Researcher: The target is a bacterial oxalate-binding protein, and the site spans several strands and loops.

Target sequence: MKEGTGMVVRSSEITPERISNMRGGKGEVEMAHLLSKEAMHNKARLFARMKLPPGSSVGLHKHEGEFEIYYILLGEGVFHDNGKDVPIKAGDVCFTDSGESHSIENTGNTDLEFLAVIILL

Starting nanobody: QVQLQESGGGLVQPGGSLRLSCAASGSISSIYDVGWYRQAPGKQREPVAISFASGTAYYAEPVKGRFTISRDNAQNKVYLQMNSLKPEDTAVYYCWLELEGSERQSWGQGTQVTVSS

Structure prediction before any mutation:
Amino acid sequence: MKEGTGMVVRSSEITPERISNMRGGKGEVEMAHLLSKEAMHNKARLFARMKLPPGSSVGLHKHEGEFEIYYILLGEGVFHDNGKDVPIKAGDVCFTDSGESHSIENTGNTDLEFLAVIILL
Amino acid sequence: QVQLQESGGGLVQPGGSLRLSCAASGSISSIYDVGWYRQAPGKQREPVAISFASGTAYYAEPVKGRFTISRDNAQNKVYLQMNSLKPEDTAVYYCWLELEGSERQSWGQGTQVTVSS
Repeated sequence: MKEGTGMVVRSSEITPERISNMRGGKGEVEMAHLLSKEAMHNKARLFARMKLPPGSSVGLHKHEGEFEIYYILLGEGVFHDNGKDVPIKAGDVCFTDSGESHSIENTGNTDLEFLAVIILL
Repeated sequence: QVQLQESGGGLVQPGGSLRLSCAASGSISSIYDVGWYRQAPGKQREPVAISFASGTAYYAEPVKGRFTISRDNAQNKVYLQMNSLKPEDTAVYYCWLELEGSERQSWGQGTQVTVSS
């Protein structure tokens, strides 16, 4: 008799890591890898929950051969998209295509949290 | 598990050249993107040149045409050739990479480049 074959990754099994000056940004951020590249069939190389304390940032960086999506879960901040600063808040989606540069900063008073996904072209 | 060691910085006159080297310990096949950032006094660390896993390169606008990034996979090294140096290129230059699979980044300790008469 065959039952369902899905997998649940329990939150207790996910260990965030602290990263100082991520991509040259400010302060210390947390990155929690939710699934491995292998589990995503090498179609995505990142699926992570990010936590940026007030005043922290992921520094300016460029993507090539891939695109990145942020889905904002909590808080607010500023997304820098190819020379433009765009305010963002919970519920917003940030998209950076191949060949584009971006950064994200927590300009608010509470933690900024988002899912980050990098899809390979 | 990847450790980065920069070399090749120093004092140079305007118009001069320097070649920065970065030695990576570990398997080069586990490296995704790799490159160089710089940080001038009072400023944030910014990307200068990135050698992408795709095989293409990025250069910051102020350095285009003057700087060239290259990789030597056989020796696990990354280089930044800096020509026609200007006083505004004065900064600490950091080697940086991202590991394939884990997406963890590593930084070198930095090497000072000073462009002054």

Modeller: The structures and binding effects are all computed, not measured, and may be mistaken. Numbering runs sequentially along each chain, without an antibody scheme.

Researcher: Is editing the binder's Ser54 to Gly and Trp96 to Leu bad news for binding?

Modeller: No, the prediction is good news, and this becomes the current lead. In CDR3, the smaller Leu96 still rests against target Arg23, while position 54 in CDR2 stays peripheral. Binder Thr56 and Ser102 gain hydrogen bonds, though links to target Glu17 and Glu66 disappear, suggesting that the interface resettles.

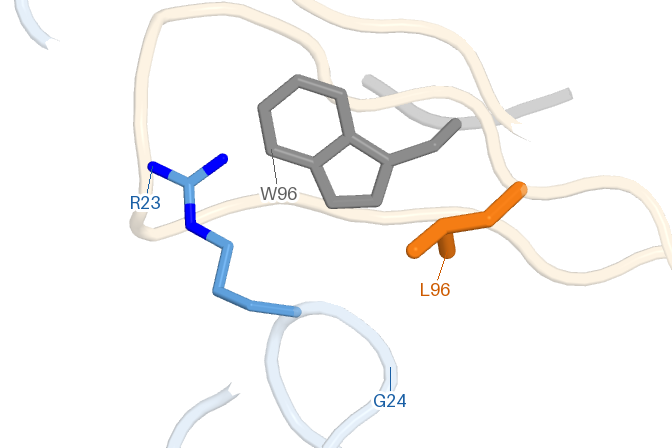
Trp96 to Leu beside target Arg23 and Gly24, with the old side chain gray, the new orange and the target blue. Throughout, dashed lines are the polar contacts of just the one model drawn; the text goes by what most predictions agree on, which may be fewer bonds.

Researcher: Does Ile50 to Leu with Phe52 to Leu help or hurt?

Modeller: It hurts predicted binding badly. Both original CDR2 residues touch target Leu60, and the ring also meets target His61 and Lys62. The variant has no reliable placement, so hydrophobicity alone seems insufficient.

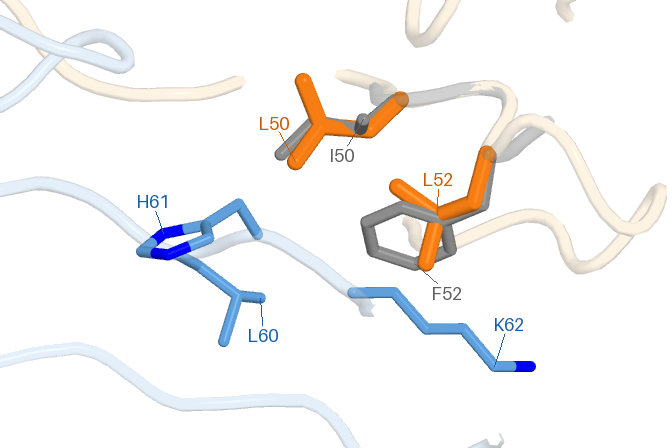
Ile50 to Leu and Phe52 to Leu, overlaid on the earlier pose by target Leu60, His61 and Lys62.

Researcher: Is Ser102 to Pro with Glu103 to Leu harmful or helpful?

Modeller: Neither, by prediction, so the current lead stays. These CDR3 residues trade a hydrogen bond to target Arg23 and a salt bridge to target Arg45 for rearranged packing, including a new contact with target Met22. The changes may cancel.

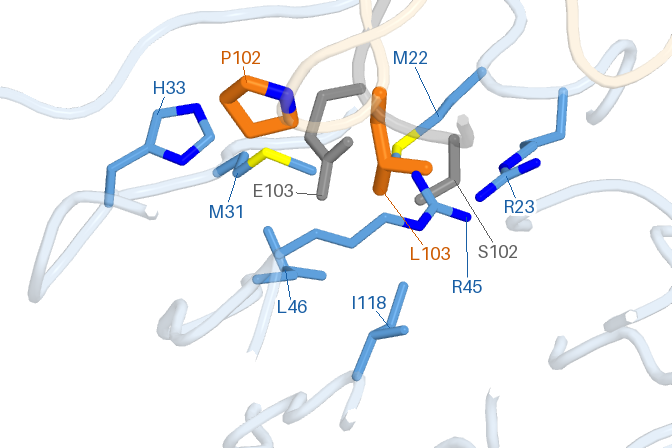
Ser102 to Pro and Glu103 to Leu among target Met22, Arg23, His33 and Arg45.

Researcher: With Gly101 to Ala and Gln105 to Lys, is binding less or more avid?

Modeller: Less avid, as modelled, with no dependable pose. In CDR3, Gly101 only grazes the target, but Gln105 hydrogen-bonds to the backbone of target Ser20 and Arg23. Lysine may not reproduce that amide's bonding.

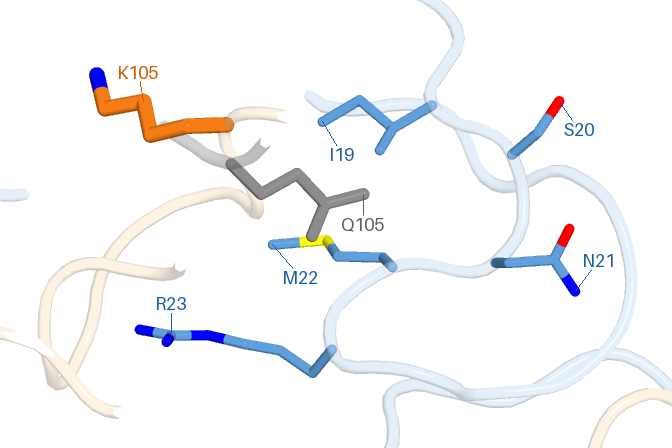
Gln105 to Lys, overlaid on the earlier pose along target Ile19 through Arg23.

Researcher: Is Phe52 to Ile with Tyr58 to Arg bad news?

Modeller: Yes, very bad in the prediction, which cannot place this design confidently. Both CDR2 rings lie against target Leu60, a nonpolar surface that a branched chain and a charge probably cover poorly.

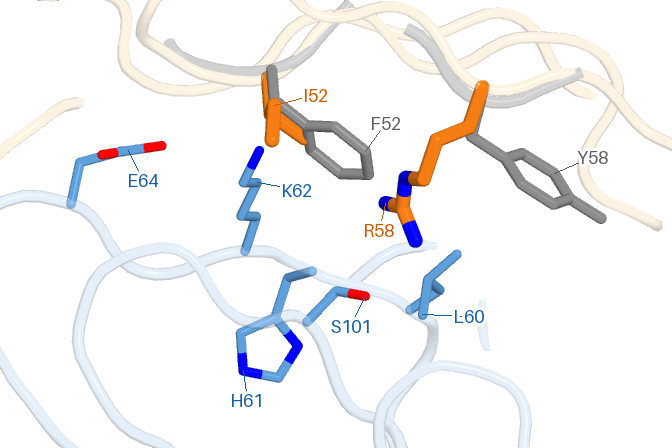
Phe52 to Ile and Tyr58 to Arg, overlaid on the earlier pose near target Leu60 and Lys62.

Researcher: Does Phe52 to Asp with Gly101 to Ser help or hurt?

Modeller: It is predicted to hurt greatly, and no clear pose emerges. Aspartate puts a small charged group where the ring covers target Leu60 through Lys62, a likely cost, though losing glycine's flexibility could contribute.

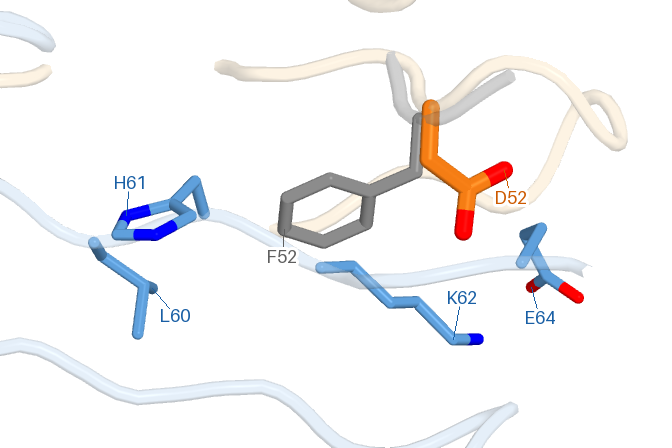
Phe52 to Asp, overlaid on the earlier pose beside target Leu60, His61, Lys62 and Glu64.

Researcher: Is Thr56 to Leu with Ser102 to Val harmful or helpful?

Modeller: Very harmful, the model suggests, leaving the placement uncertain. Thr56 in CDR2 hydrogen-bonds to target Lys62, and Ser102 to target Arg23. Neither replacement side chain can make such bonds, which may explain the drop.

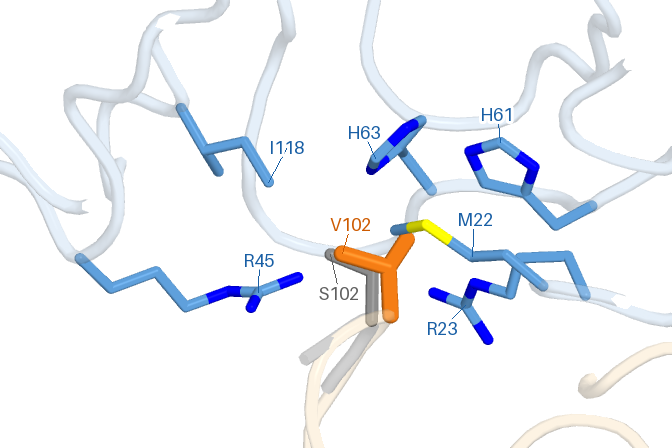
Ser102 to Val near target Met22, Arg23 and Arg45.

Researcher: Does the design with Glu98 to Tyr and Arg104 to Lys bind less or more avidly?

Modeller: More avidly, by prediction, and it becomes the current lead. In CDR3, Tyr98 gives up a salt bridge to target Arg23 but lies against both it and Met22. Lys104 pairs with target Glu17, where the arginine had no steady partner. Binder Glu100 also gains bridges to target Arg23 and Arg45, while Ser102 loses its hydrogen bond. Neither edit can be credited alone.

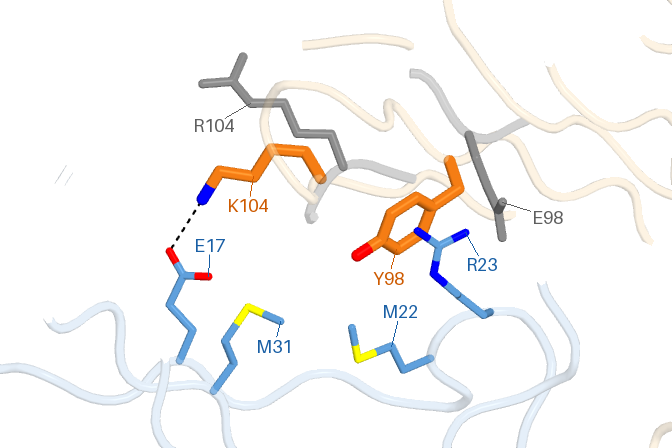
Glu98 to Tyr and Arg104 to Lys with target Glu17, Met22, Arg23 and Met31.

Researcher: Is Tyr58 to Leu with Lys104 to Arg bad news?

Modeller: Yes, predicted binding falls sharply. Leu58 still touches target Leu60, but Arg104 loses the bridge to target Glu17. Side-chain shape may matter at either position.

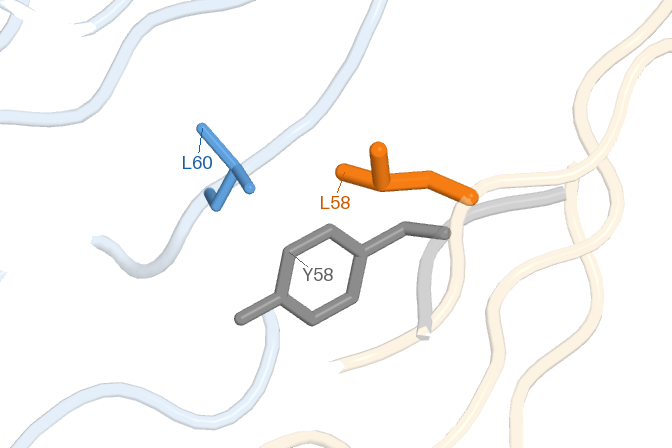
Tyr58 to Leu beside target Leu60.

Researcher: Does Leu96 to Asn with Lys104 to Arg help or hurt?

Modeller: It hurts severely in the model. Polar Asn96 loses the packing against target Arg23, and the bridge to target Glu17 goes again. Binder Glu100 also loses both salt bridges, suggesting a wider disturbance of CDR3.

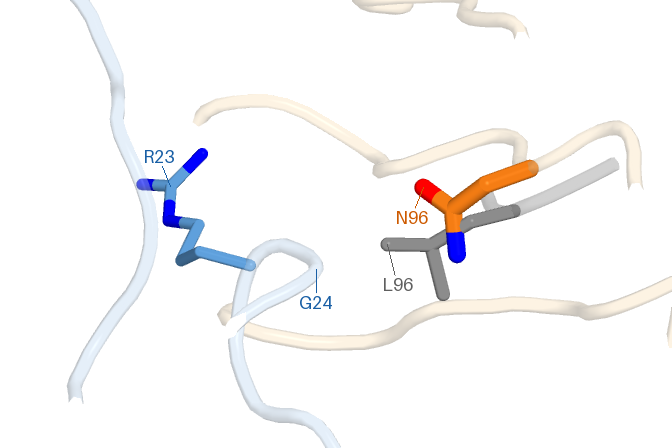
Leu96 to Asn near target Arg23 and Gly24.

Researcher: Is Leu96 to Ile with Tyr98 to Gly harmful or helpful?

Modeller: Very harmful, as computed, with no trustworthy pose. Both original side chains press against target Arg23. Removing the ring and shifting the branch point probably dismantles that support.

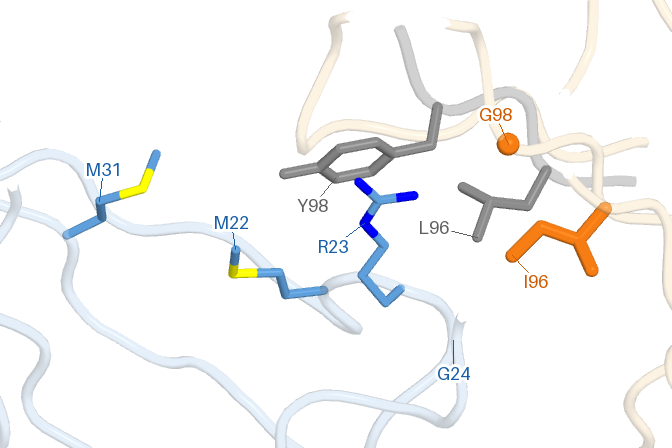
Leu96 to Ile and Tyr98 to Gly by target Met22 and Arg23.

Researcher: With Tyr58 to Thr and Gln105 to Leu, is binding less or more avid?

Modeller: Far less avid is the expectation, and the pose is unresolved. Threonine offers target Leu60 less surface, and leucine lacks the amide of Gln105, which bonds to the backbone of target Ser20, Asn21 and Arg23. Either loss could matter.

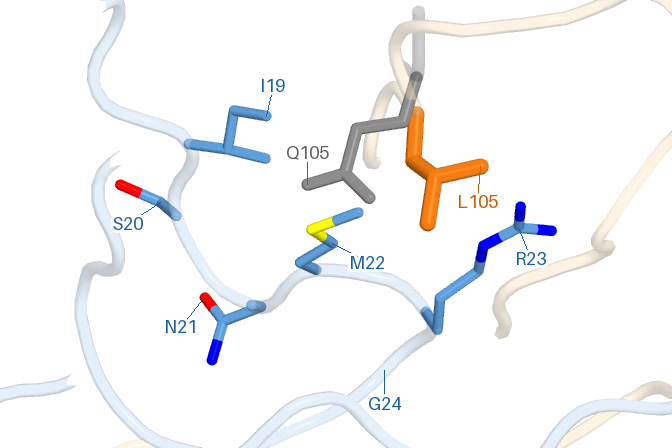
Gln105 to Leu alongside target Ile19 through Gly24.

Researcher: Is Leu96 to Tyr with Glu100 to Gln bad news?

Modeller: Yes, predicted binding weakens. Tyr96 keeps contact with target Arg23 and adds a hydrogen bond to its backbone. However, neutral Gln100 loses the bridges to target Arg23 and Arg45, and binder Glu103 loses its own to the former. Those losses seem to outweigh the gain.

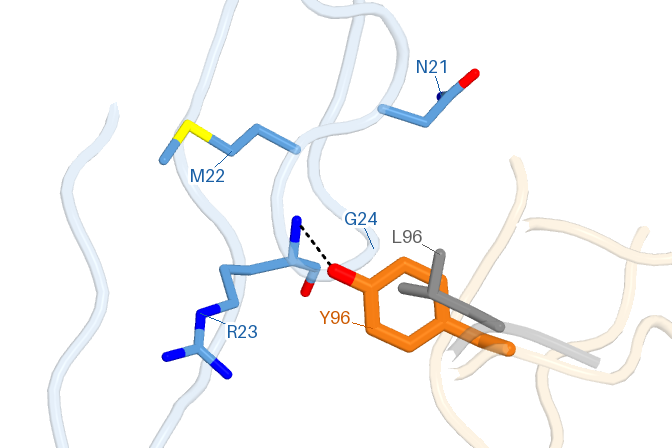
Leu96 to Tyr beside target Asn21 through Gly24.

Researcher: Does Thr56 to Ser with Gly101 to Asp help or hurt?

Modeller: It helps in the prediction, and both edits join the current lead. Ser56 keeps the hydrogen bond to target Lys62, while Asp101, like the glycine, only brushes target Arg45. Extra negative charge might suit that neighbourhood, but the contacts don't explain the gain.

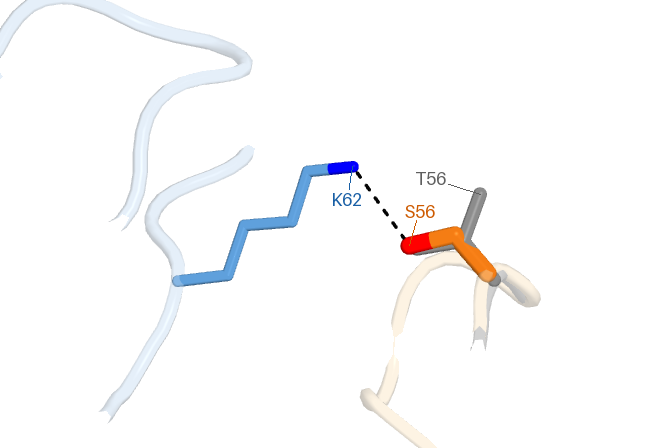
Thr56 to Ser beside target Lys62.

Researcher: Is Ser56 to Ile with Glu100 to Leu harmful or helpful?

Modeller: Harmful, according to the model. Ile56 loses the hydrogen bond to target Lys62. Leu100 retains a backbone hydrogen bond to target Arg45 but neither salt bridge, and binder Glu103 again loses its bridge to target Arg23. Nonpolar replacements seem ill suited to these charged partners.

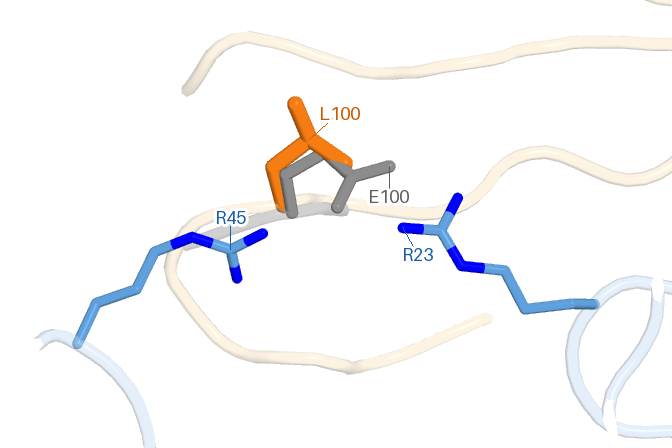
Glu100 to Leu with target Arg23 and Arg45.

Researcher: Does the design with Ile50 to Arg and Leu96 to Ala bind less or more avidly?

Modeller: Much less avidly, by prediction, and without a convincing pose. Arginine brings charge where isoleucine meets target Leu60, and alanine is probably too short to reach target Arg23.

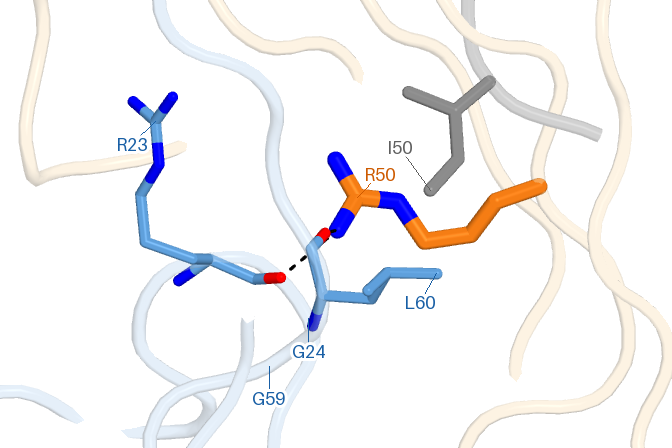
Ile50 to Arg near target Arg23, Gly24, Gly59 and Leu60.

Researcher: Is Ile31 to Ser with Asp33 to Ser bad news?

Modeller: No, it is predicted good news, and this becomes the current lead. In CDR1, position 31 has no lasting target contact either way, while Ser33 gives up a salt bridge and merely skims target Arg23. The contacts leave this improvement unexplained.

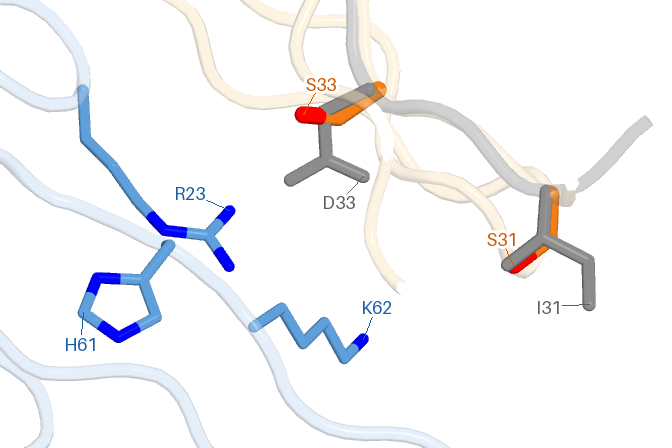
Ile31 to Ser and Asp33 to Ser with target Arg23, His61 and Lys62.

Researcher: Does Glu103 to Asp with Gln105 to Leu help or hurt?

Modeller: It hurts modelled binding heavily, leaving no secure placement. Glu103 bridges target Arg23 and Arg45, which the shorter aspartate may not reach, and Leu105 again lacks an amide for the target's backbone.

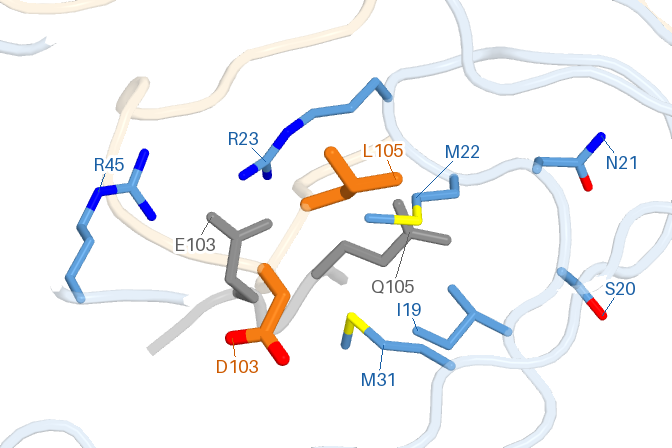
Glu103 to Asp and Gln105 to Leu near target Ser20, Asn21, Arg23 and Arg45.

Researcher: Which design is best overall?

Modeller: The current lead, predicted to bind far better than the start, with a confidently modelled interface. It carries Ser31, Ser33, Gly54, Ser56, Leu96, Tyr98, Asp101 and Lys104.

Final sequence: QVQLQESGGGLVQPGGSLRLSCAASGSISSSYSVGWYRQAPGKQREPVAISFAGGSAYYAEPVKGRFTISRDNAQNKVYLQMNSLKPEDTAVYYCLLYLEDSEKQSWGQGTQVTVSS

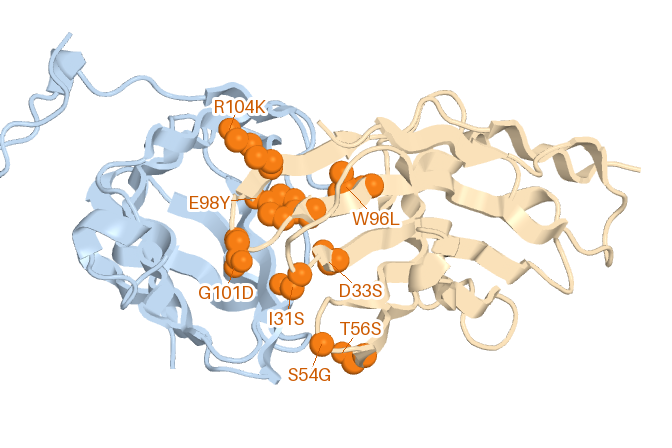
The final complex, with the target pale blue, the binder pale orange and side chains that differ from the start as orange spheres.

Researcher: What does this target want from a binder?

Modeller: The predictions favor surrounding target Arg23 with CDR3: Leu96 and Tyr98 supply packing, while the long acids Glu100 and Glu103 pair with it and target Arg45. They also favor an amide at binder position 105 for the target's backbone, and lysine at 104 for target Glu17. In CDR2, they favor Ile50 and the rings of Phe52 and Tyr58 around target Leu60, with a small hydroxyl side chain at 56 for target Lys62.

They argue against shrinking or charging that hydrophobic patch, neutralizing binder Glu100, or making positions 56 and 105 nonpolar. Even conservative swaps can be costly, and since the edits all come in pairs, each single-position preference remains an inference.